The target is a winged helix DNA-binding protein from an unclassified Amycolatopsis.

Target sequence: MTADRTELNIDVAIFLRRAQLRKQLACEAALATIDLTLPQWGILHAASTQPDSSTHGLALLTGQSDQSAGAVVAGLEKRGLLDRFSAGGRAILHRLTEEGGRLVGQADRTVDEVMQQELGHFSDNDLKTLRRLLRRVVAP

Starting nanobody (VHH), numbered sequentially rather than by an antibody scheme: EVQLVESGGGLVQAGGSLRLSCVASGITLKGSINAWYRQPPGNERDWVATIWRGKTGYADSVKGRFTVSRDNAKNTLYLQMNSLEPEDTATYYCWDGKNNIWGQGTLVTVSS

Structure prediction before any mutation:
Amino acid sequence: MTADRTELNIDVAIFLRRAQLRKQLACEAALATIDLTLPQWGILHAASTQPDSSTHGLALLTGQSDQSAGAVVAGLEKRGLLDRFSAGGRAILHRLTEEGGRLVGQADRTVDEVMQQELGHFSDNDLKTLRRLLRRVVAP
Amino acid sequence: EVQLVESGGGLVQAGGSLRLSCVASGITLKGSINAWYRQPPGNERDWVATIWRGKTGYADSVKGRFTVSRDNAKNTLYLQMNSLEPEDTATYYCWDGKNNIWGQGTLVTVSS
């Protein structure tokens, strides 16, 4: 019983890492064809779902450090994909530009196509089960 | 047996050109995401170029000098490398994203 649970825990840890690495490689390669990195897409996607976020807010949404998110945000602003503004307080906030909005839409579709390639053999019910379980892993 | 086999590497002088080939067997490259990576001596593997659904992308360091292409009838991925620099010295790897398969690598040495 204890040994069986130990073997299962190790298997899950191994497969989670391998699944993440496979997804990372494929998404990175695909996003490169539209001149985006995976962290850049993450920040653009977060900005699209939570408009007017601070850099710290974007870091939390993407699971990046403040330093990493700050570097990505600065690069995206230099590219004209994000705007910064002051909301009258001390906080600097970020929003998508019109071009940023178009690019995140294209990037989201690109990621969806990669996921269809990797997961297209799963039934809808299997995918719903996988999503439910993964949500519990990341937010118990 | 599923494999990717790179060829075309070798020693070339700076400013020269090489064409790398990657022949796939046991899998079909058509419709897949394919890429070239390179590993310079003593360094980590770096992305070089991707071909995906008729689009291509390149690392900044090779843009304008390298061209990735795929011949679906021959099930072969290519990397045309022009204006080679000593910094391009590396083992070059072919990757198939659909199956997450790597080739064994082909060494490119660019001498000054």

All structures and binding changes here come from a model's assessment of each variant's interface, so they are computed rather than measured.

## Trial 1: S32F + N99D

The S32F + N99D variant is predicted to bind less tightly than the starting design, which remains the reference. Binder position 32, in CDR1, only grazes target Q117 as either serine or phenylalanine. In CDR3, D99 stays as marginal to target R22 as the asparagine, so the opposite charges yield no salt bridge. Meanwhile, binder K98 loses its packing against target Q117, which may account for the decline.

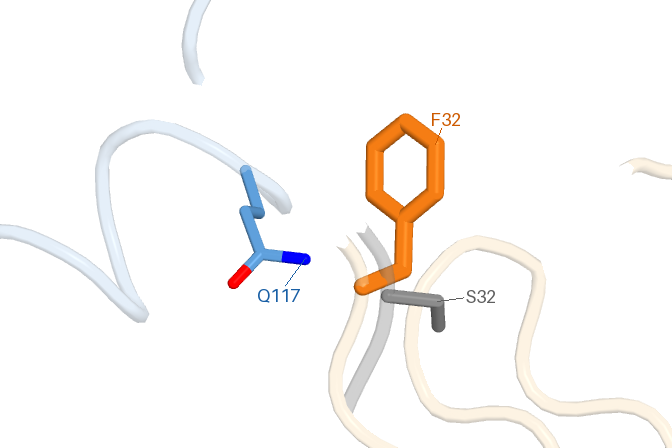
S32F beside target Q117, with the old side chain in gray, the new one in orange and the target in blue. The close-ups each come from a single predicted structure, whose polar contacts are dashed; the discussion ignores those that don't recur across predictions.

## Trial 2: W52Y + N100K

In terms of predicted binding, W52Y + N100K is a large step backward. In the reference, W52 in CDR2 rests against target A30 and E113, and N100 in CDR3 against target R22. The variant has no reliable docking arrangement from which to read new contacts. Lysine might be repelled by the arginine, or the tyrosine hydroxyl might be poorly accommodated, but the two cannot be separated here.

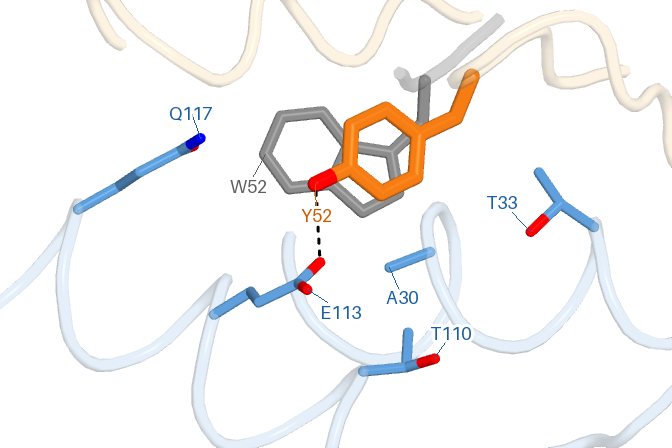
W52Y with target A30, T33, T110, E113 and Q117.

## Trial 3: T50N

The T50N variant's modelled grip on the target is far looser than before. Binder T50, in CDR2, does two jobs: it hydrogen-bonds to the backbone of target A29 and fits against target A29 and T33. With asparagine, the model cannot place the binder confidently. Asparagine can also form hydrogen bonds, so the site probably depends on threonine's particular reach and branched shape.

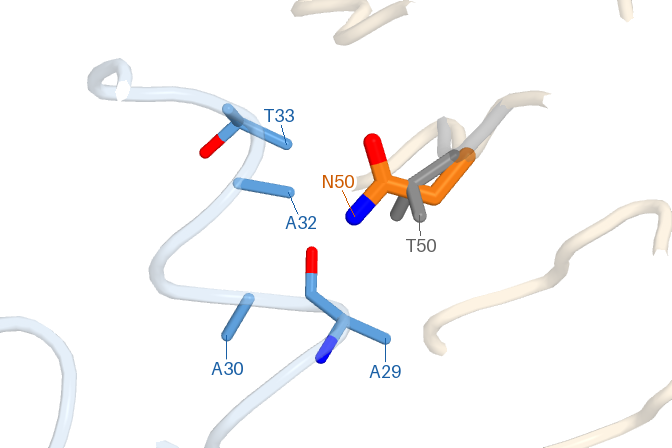
T50N overlaid on the reference pose, with target A29, A30, A32 and T33.

## Trial 4: W52F

W52F improves predicted binding. Phenylalanine keeps the tryptophan's contacts with target A30 and E113 and adds target V114. The smaller, wholly nonpolar ring seems to settle better among these helical residues, where alanine, valine and the carbon stem of glutamate offer a hydrophobic surface. W52F is carried forward into the new reference.

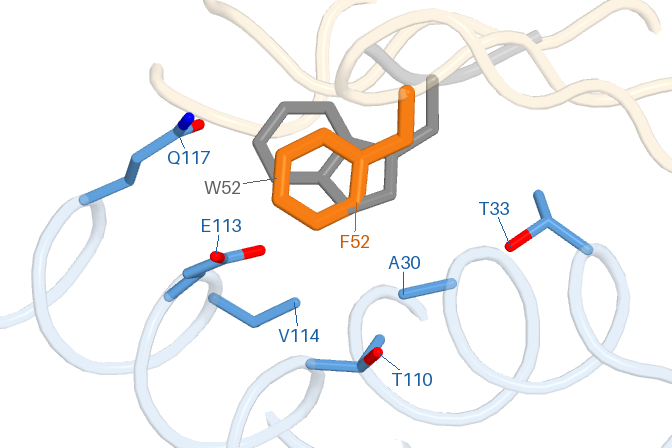
W52F among target A30, T33, T110, E113, V114 and Q117.

## Trial 5: G31D + G57H

Following G31D + G57H, the nanobody is expected to bind much more weakly. Binder G31, in CDR1, lies at the edge of contact with target Q117, while G57, in CDR2, skims target A32 and T33. No dependable pose emerges for the variant. Glycine fits tight spaces and allows unusual backbone angles, so either new side chain could crowd the interface or distort its loop.

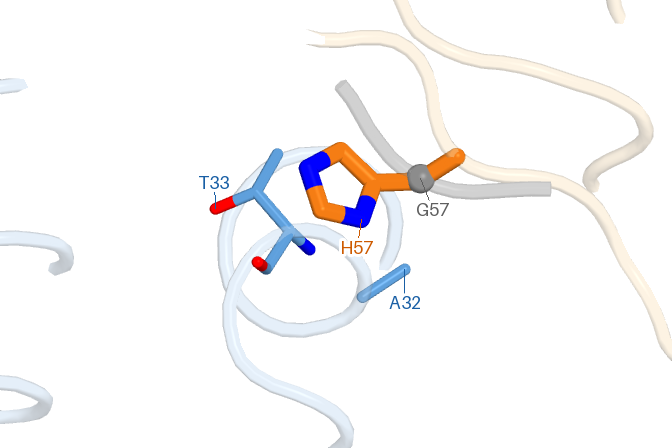
G57H next to target A32 and T33.

## Trial 6: S32D + I33L

Once S32D + I33L is in the sequence, predicted affinity is higher. Binder L33 retains the isoleucine's packing against target A29 and A30 and its backbone hydrogen bond to target Q117, and it also reaches target A26. Binder D32, like the serine, hardly meets target Q117, though binder F52 now leans against that residue.

Leucine branches farther from the backbone than isoleucine, which may help it cover the alanine patch. That makes I33L a plausible source of the gain, but neither replacement is tested alone. Both join W52F in the reference.

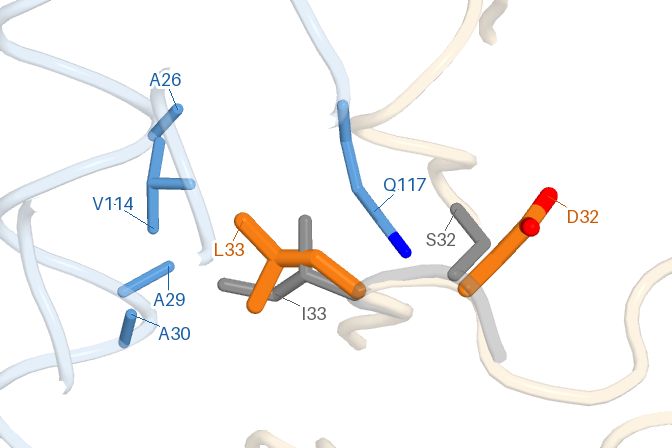
I33L and S32D with target A26, A29, A30, V114 and Q117.

## Trial 7: G57V

The G57V variant is predicted to bind far less tightly than the reference. The glycine makes only glancing contact with target A32 and T33, yet valine leaves the model without a convincing complex. This time position 57 changes alone, so it clearly matters to the prediction. A lack of room or a need for glycine's backbone freedom would fit both this result and the earlier one with histidine.

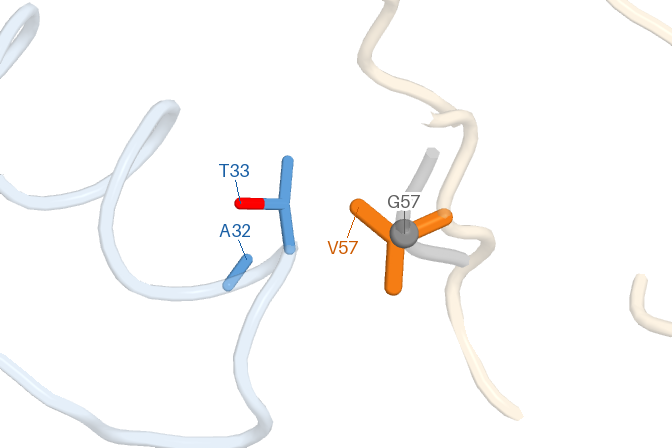
G57V next to target A32 and T33.

## Trial 8: D32E + W95F

For computed binding, D32E + W95F is a major setback. Binder E32 gains a hydrogen bond to target Q117, which the shorter aspartate scarcely reaches. In CDR3, however, W95 spans target L25, A26 and A29, whereas F95 holds only L25. Also lost are binder L33's backbone hydrogen bond to target Q117 and the packing of binder Y37 and K55 against target L25 and T33, respectively.

The likeliest reading is that the smaller ring leaves part of the helix uncovered, although D32E may contribute.

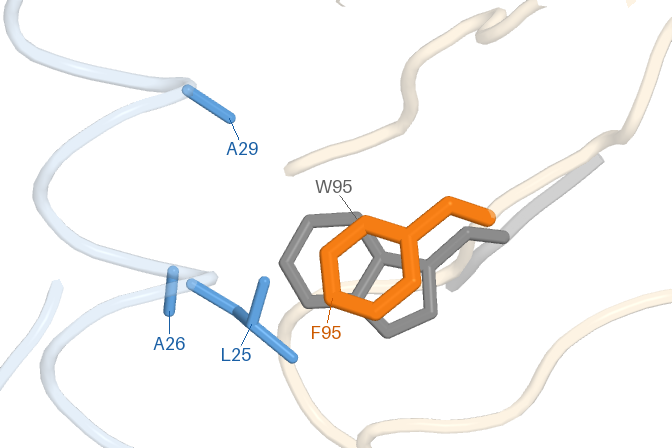
W95F with target L25, A26 and A29.

## Trial 9: D32Y + T50V

With D32Y + T50V, the predicted hold on the target is much looser. Valine resembles threonine in shape, and binder V50 keeps target A29 and T33 while adding target A32, but it has no hydroxyl to bond with the A29 backbone. Binder Y32 now lies against target Q117. That glutamine loses its hydrogen bonds to the backbones of binder G31 and L33, as well as its contact with binder F52, which picks up target T110.

The new packing apparently cannot repay the lost hydrogen bonds, and either replacement could be responsible.

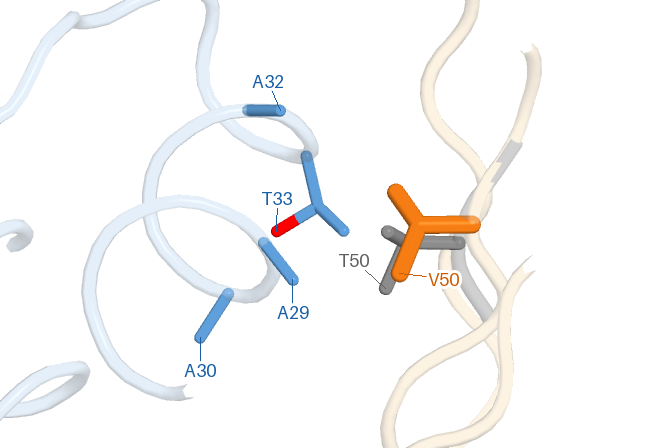
T50V with target A29, A30, A32 and T33.

## Trial 10: K55L

K55L has essentially no effect on predicted binding. Lysine and leucine at this CDR2 position both rest against target T33. This suggests that the contact uses the hydrocarbon part of lysine and has little need for its charge. The reference keeps K55.

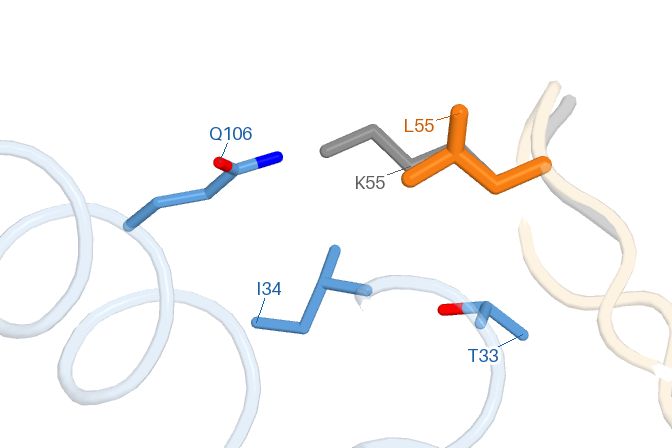
K55L with target T33, I34 and Q106.

## Trial 11: N99Q

Following N99Q, the nanobody is expected to bind about as strongly as before. Glutamine carries the same amide one carbon farther out, yet still only brushes target R22. An indifferent result makes sense for a conservative replacement at the rim of the interface, and N99 stays.

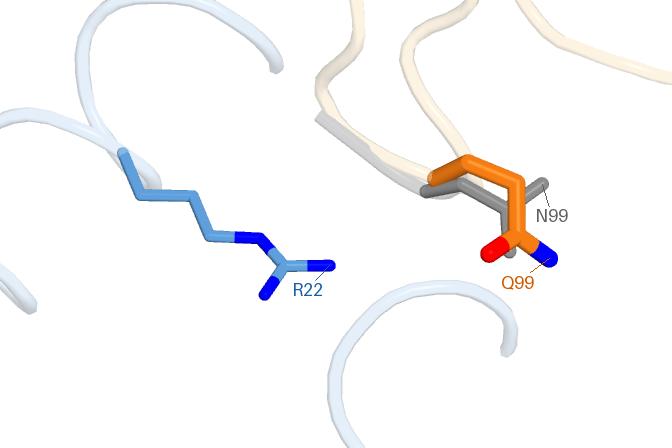
N99Q beside target R22.

## Trial 12: T50M

With T50M in place, computed affinity is far lower. Methionine lacks the hydroxyl that threonine offers the backbone of target A29, and its long chain may not fit beside target A29 and T33. The variant's pose is too uncertain to confirm this. Taken with the asparagine and valine variants, the result suggests that binder position 50 needs compactness and a hydroxyl together.

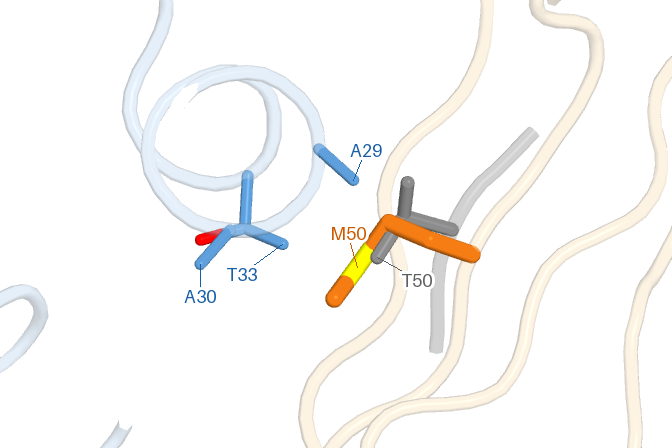
T50M with target A29, A30 and T33.

## Trial 13: T56S + G97Y

The T56S + G97Y variant binds far less tightly than the reference in the prediction. Binder position 56 remains on the fringe of target T33. In CDR3, G97 only skirts target R22 and E118, whereas Y97 presses against target R22, A26, V114 and Q117, hydrogen-bonds to E118 and makes a backbone hydrogen bond to R22.

Elsewhere, binder L33 loses target A29, binder F52 loses target Q117 and binder K55 loses target T33. The tyrosine may be wedging the established interface apart, though T56S cannot be excluded. A residue can look well connected while the whole design suffers.

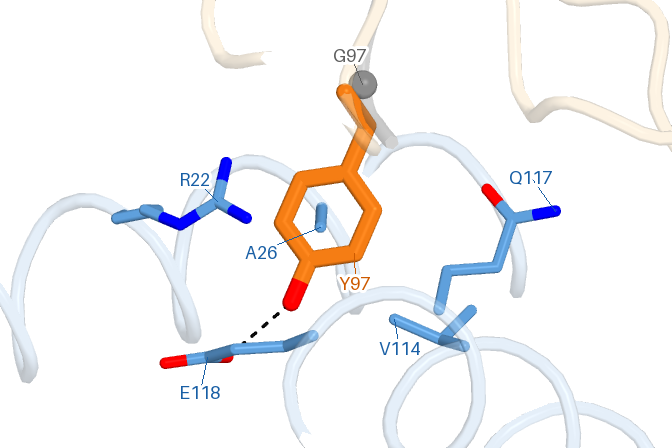
G97Y among target R22, A26, V114, Q117 and E118.

## Trial 14: L33A

As far as modelled binding goes, L33A is a big step down. Binder L33 covers target A26, A29 and A30, and with alanine there the complex has no trustworthy arrangement. The backbone hydrogen bond to target Q117 could in principle survive, so lost hydrophobic bulk is the likelier cause. Because the target's alanines are so short, the binder probably has to fill the gap.

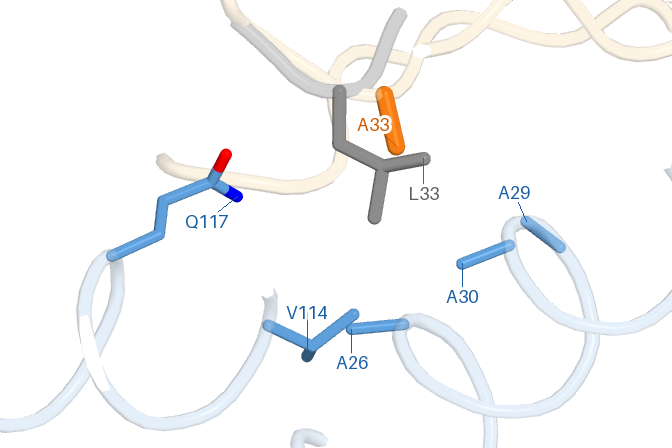
L33A with target A26, A29, A30, V114 and Q117.

## Trial 15: F52S + N100Y

The F52S + N100Y variant's predicted grip is much looser than the reference's. Binder F52 touches target A30, E113, V114 and Q117, while serine makes no lasting contact. Binder Y100 keeps target R22 and adds target L25, but binder K55 slips off target T33 and binder K98 loses its backbone hydrogen bond to target R22. Removing the ring at 52 probably dominates, although the effect of N100Y alone is unknown.

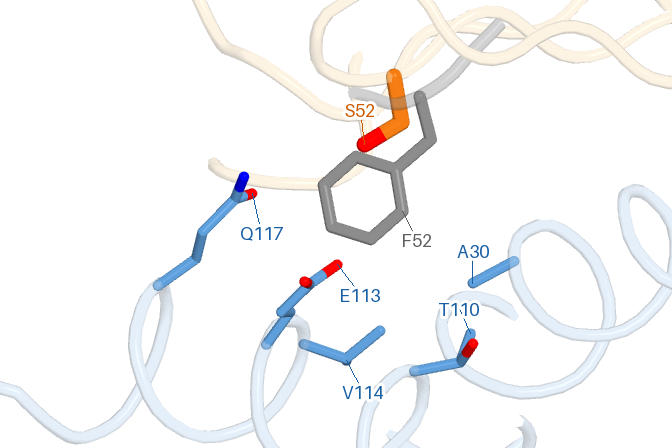
F52S with target A30, T110, E113, V114 and Q117.

## Trial 16: F52T + N99P

F52T + N99P sharply weakens predicted binding. The model finds no secure placement, so there are no new contacts to explain the result. Threonine is probably too small to bridge target A30 and V114 as phenylalanine does. Binder N99 has minimal contact with target R22, but proline restricts the backbone and could displace its CDR3 neighbors K98 and N100.

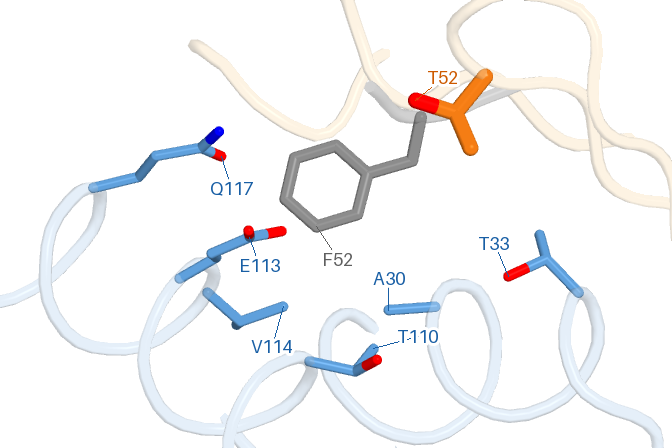
F52T with target A30, T33, T110, E113, V114 and Q117.

## The resulting design and what the target wants

The best design carries S32D + I33L + W52F. It is predicted to bind far better than the start, with moderate confidence in the modelled interface.

Final sequence: EVQLVESGGGLVQAGGSLRLSCVASGITLKGDLNAWYRQPPGNERDWVATIFRGKTGYADSVKGRFTVSRDNAKNTLYLQMNSLEPEDTATYYCWDGKNNIWGQGTLVTVSS

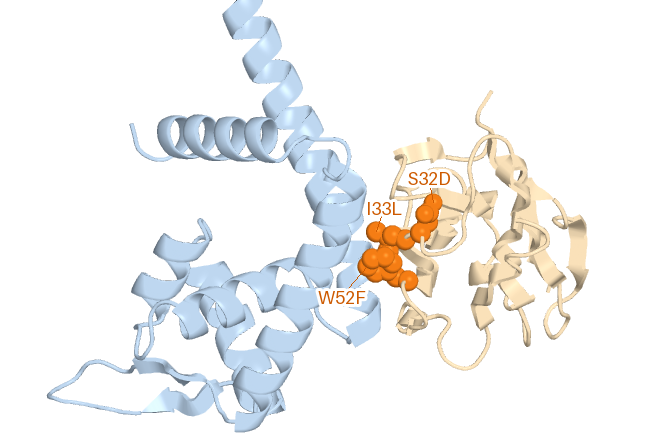
The whole final complex, with the target in pale blue, the binder in pale orange and the S32D, I33L and W52F side chains as orange spheres.

The predictions favor close hydrophobic coverage of the target's helical L25, A26, A29 and A30. On the binder, that means leucine at 33, a broad tryptophan at 95, and phenylalanine at 52 reaching across to target E113, V114 and Q117. The binder's framework helps, with Y37 and W102 against target L25 and W47 against target A32.

They also favor keeping the hydrogen bonds that involve backbone atoms: binder T50 to the backbone of target A29, the backbones of binder G31 and L33 to target Q117, and the backbone of binder K98 to target R22, which binder N100 also contacts. There is some freedom at binder position 55, which accepts leucine, and at 99, which accepts glutamine. Binder D32 belongs to the best design, but its own contribution is unresolved.

The clearest things to avoid in the binder are replacing T50, adding bulk at G57 and shrinking L33. Paired replacements also argue, less directly, against small polar residues at 52, a smaller ring at 95 and a large side chain at 97. In these predictions, new contacts pay off only when the existing packing and hydrogen bonds survive.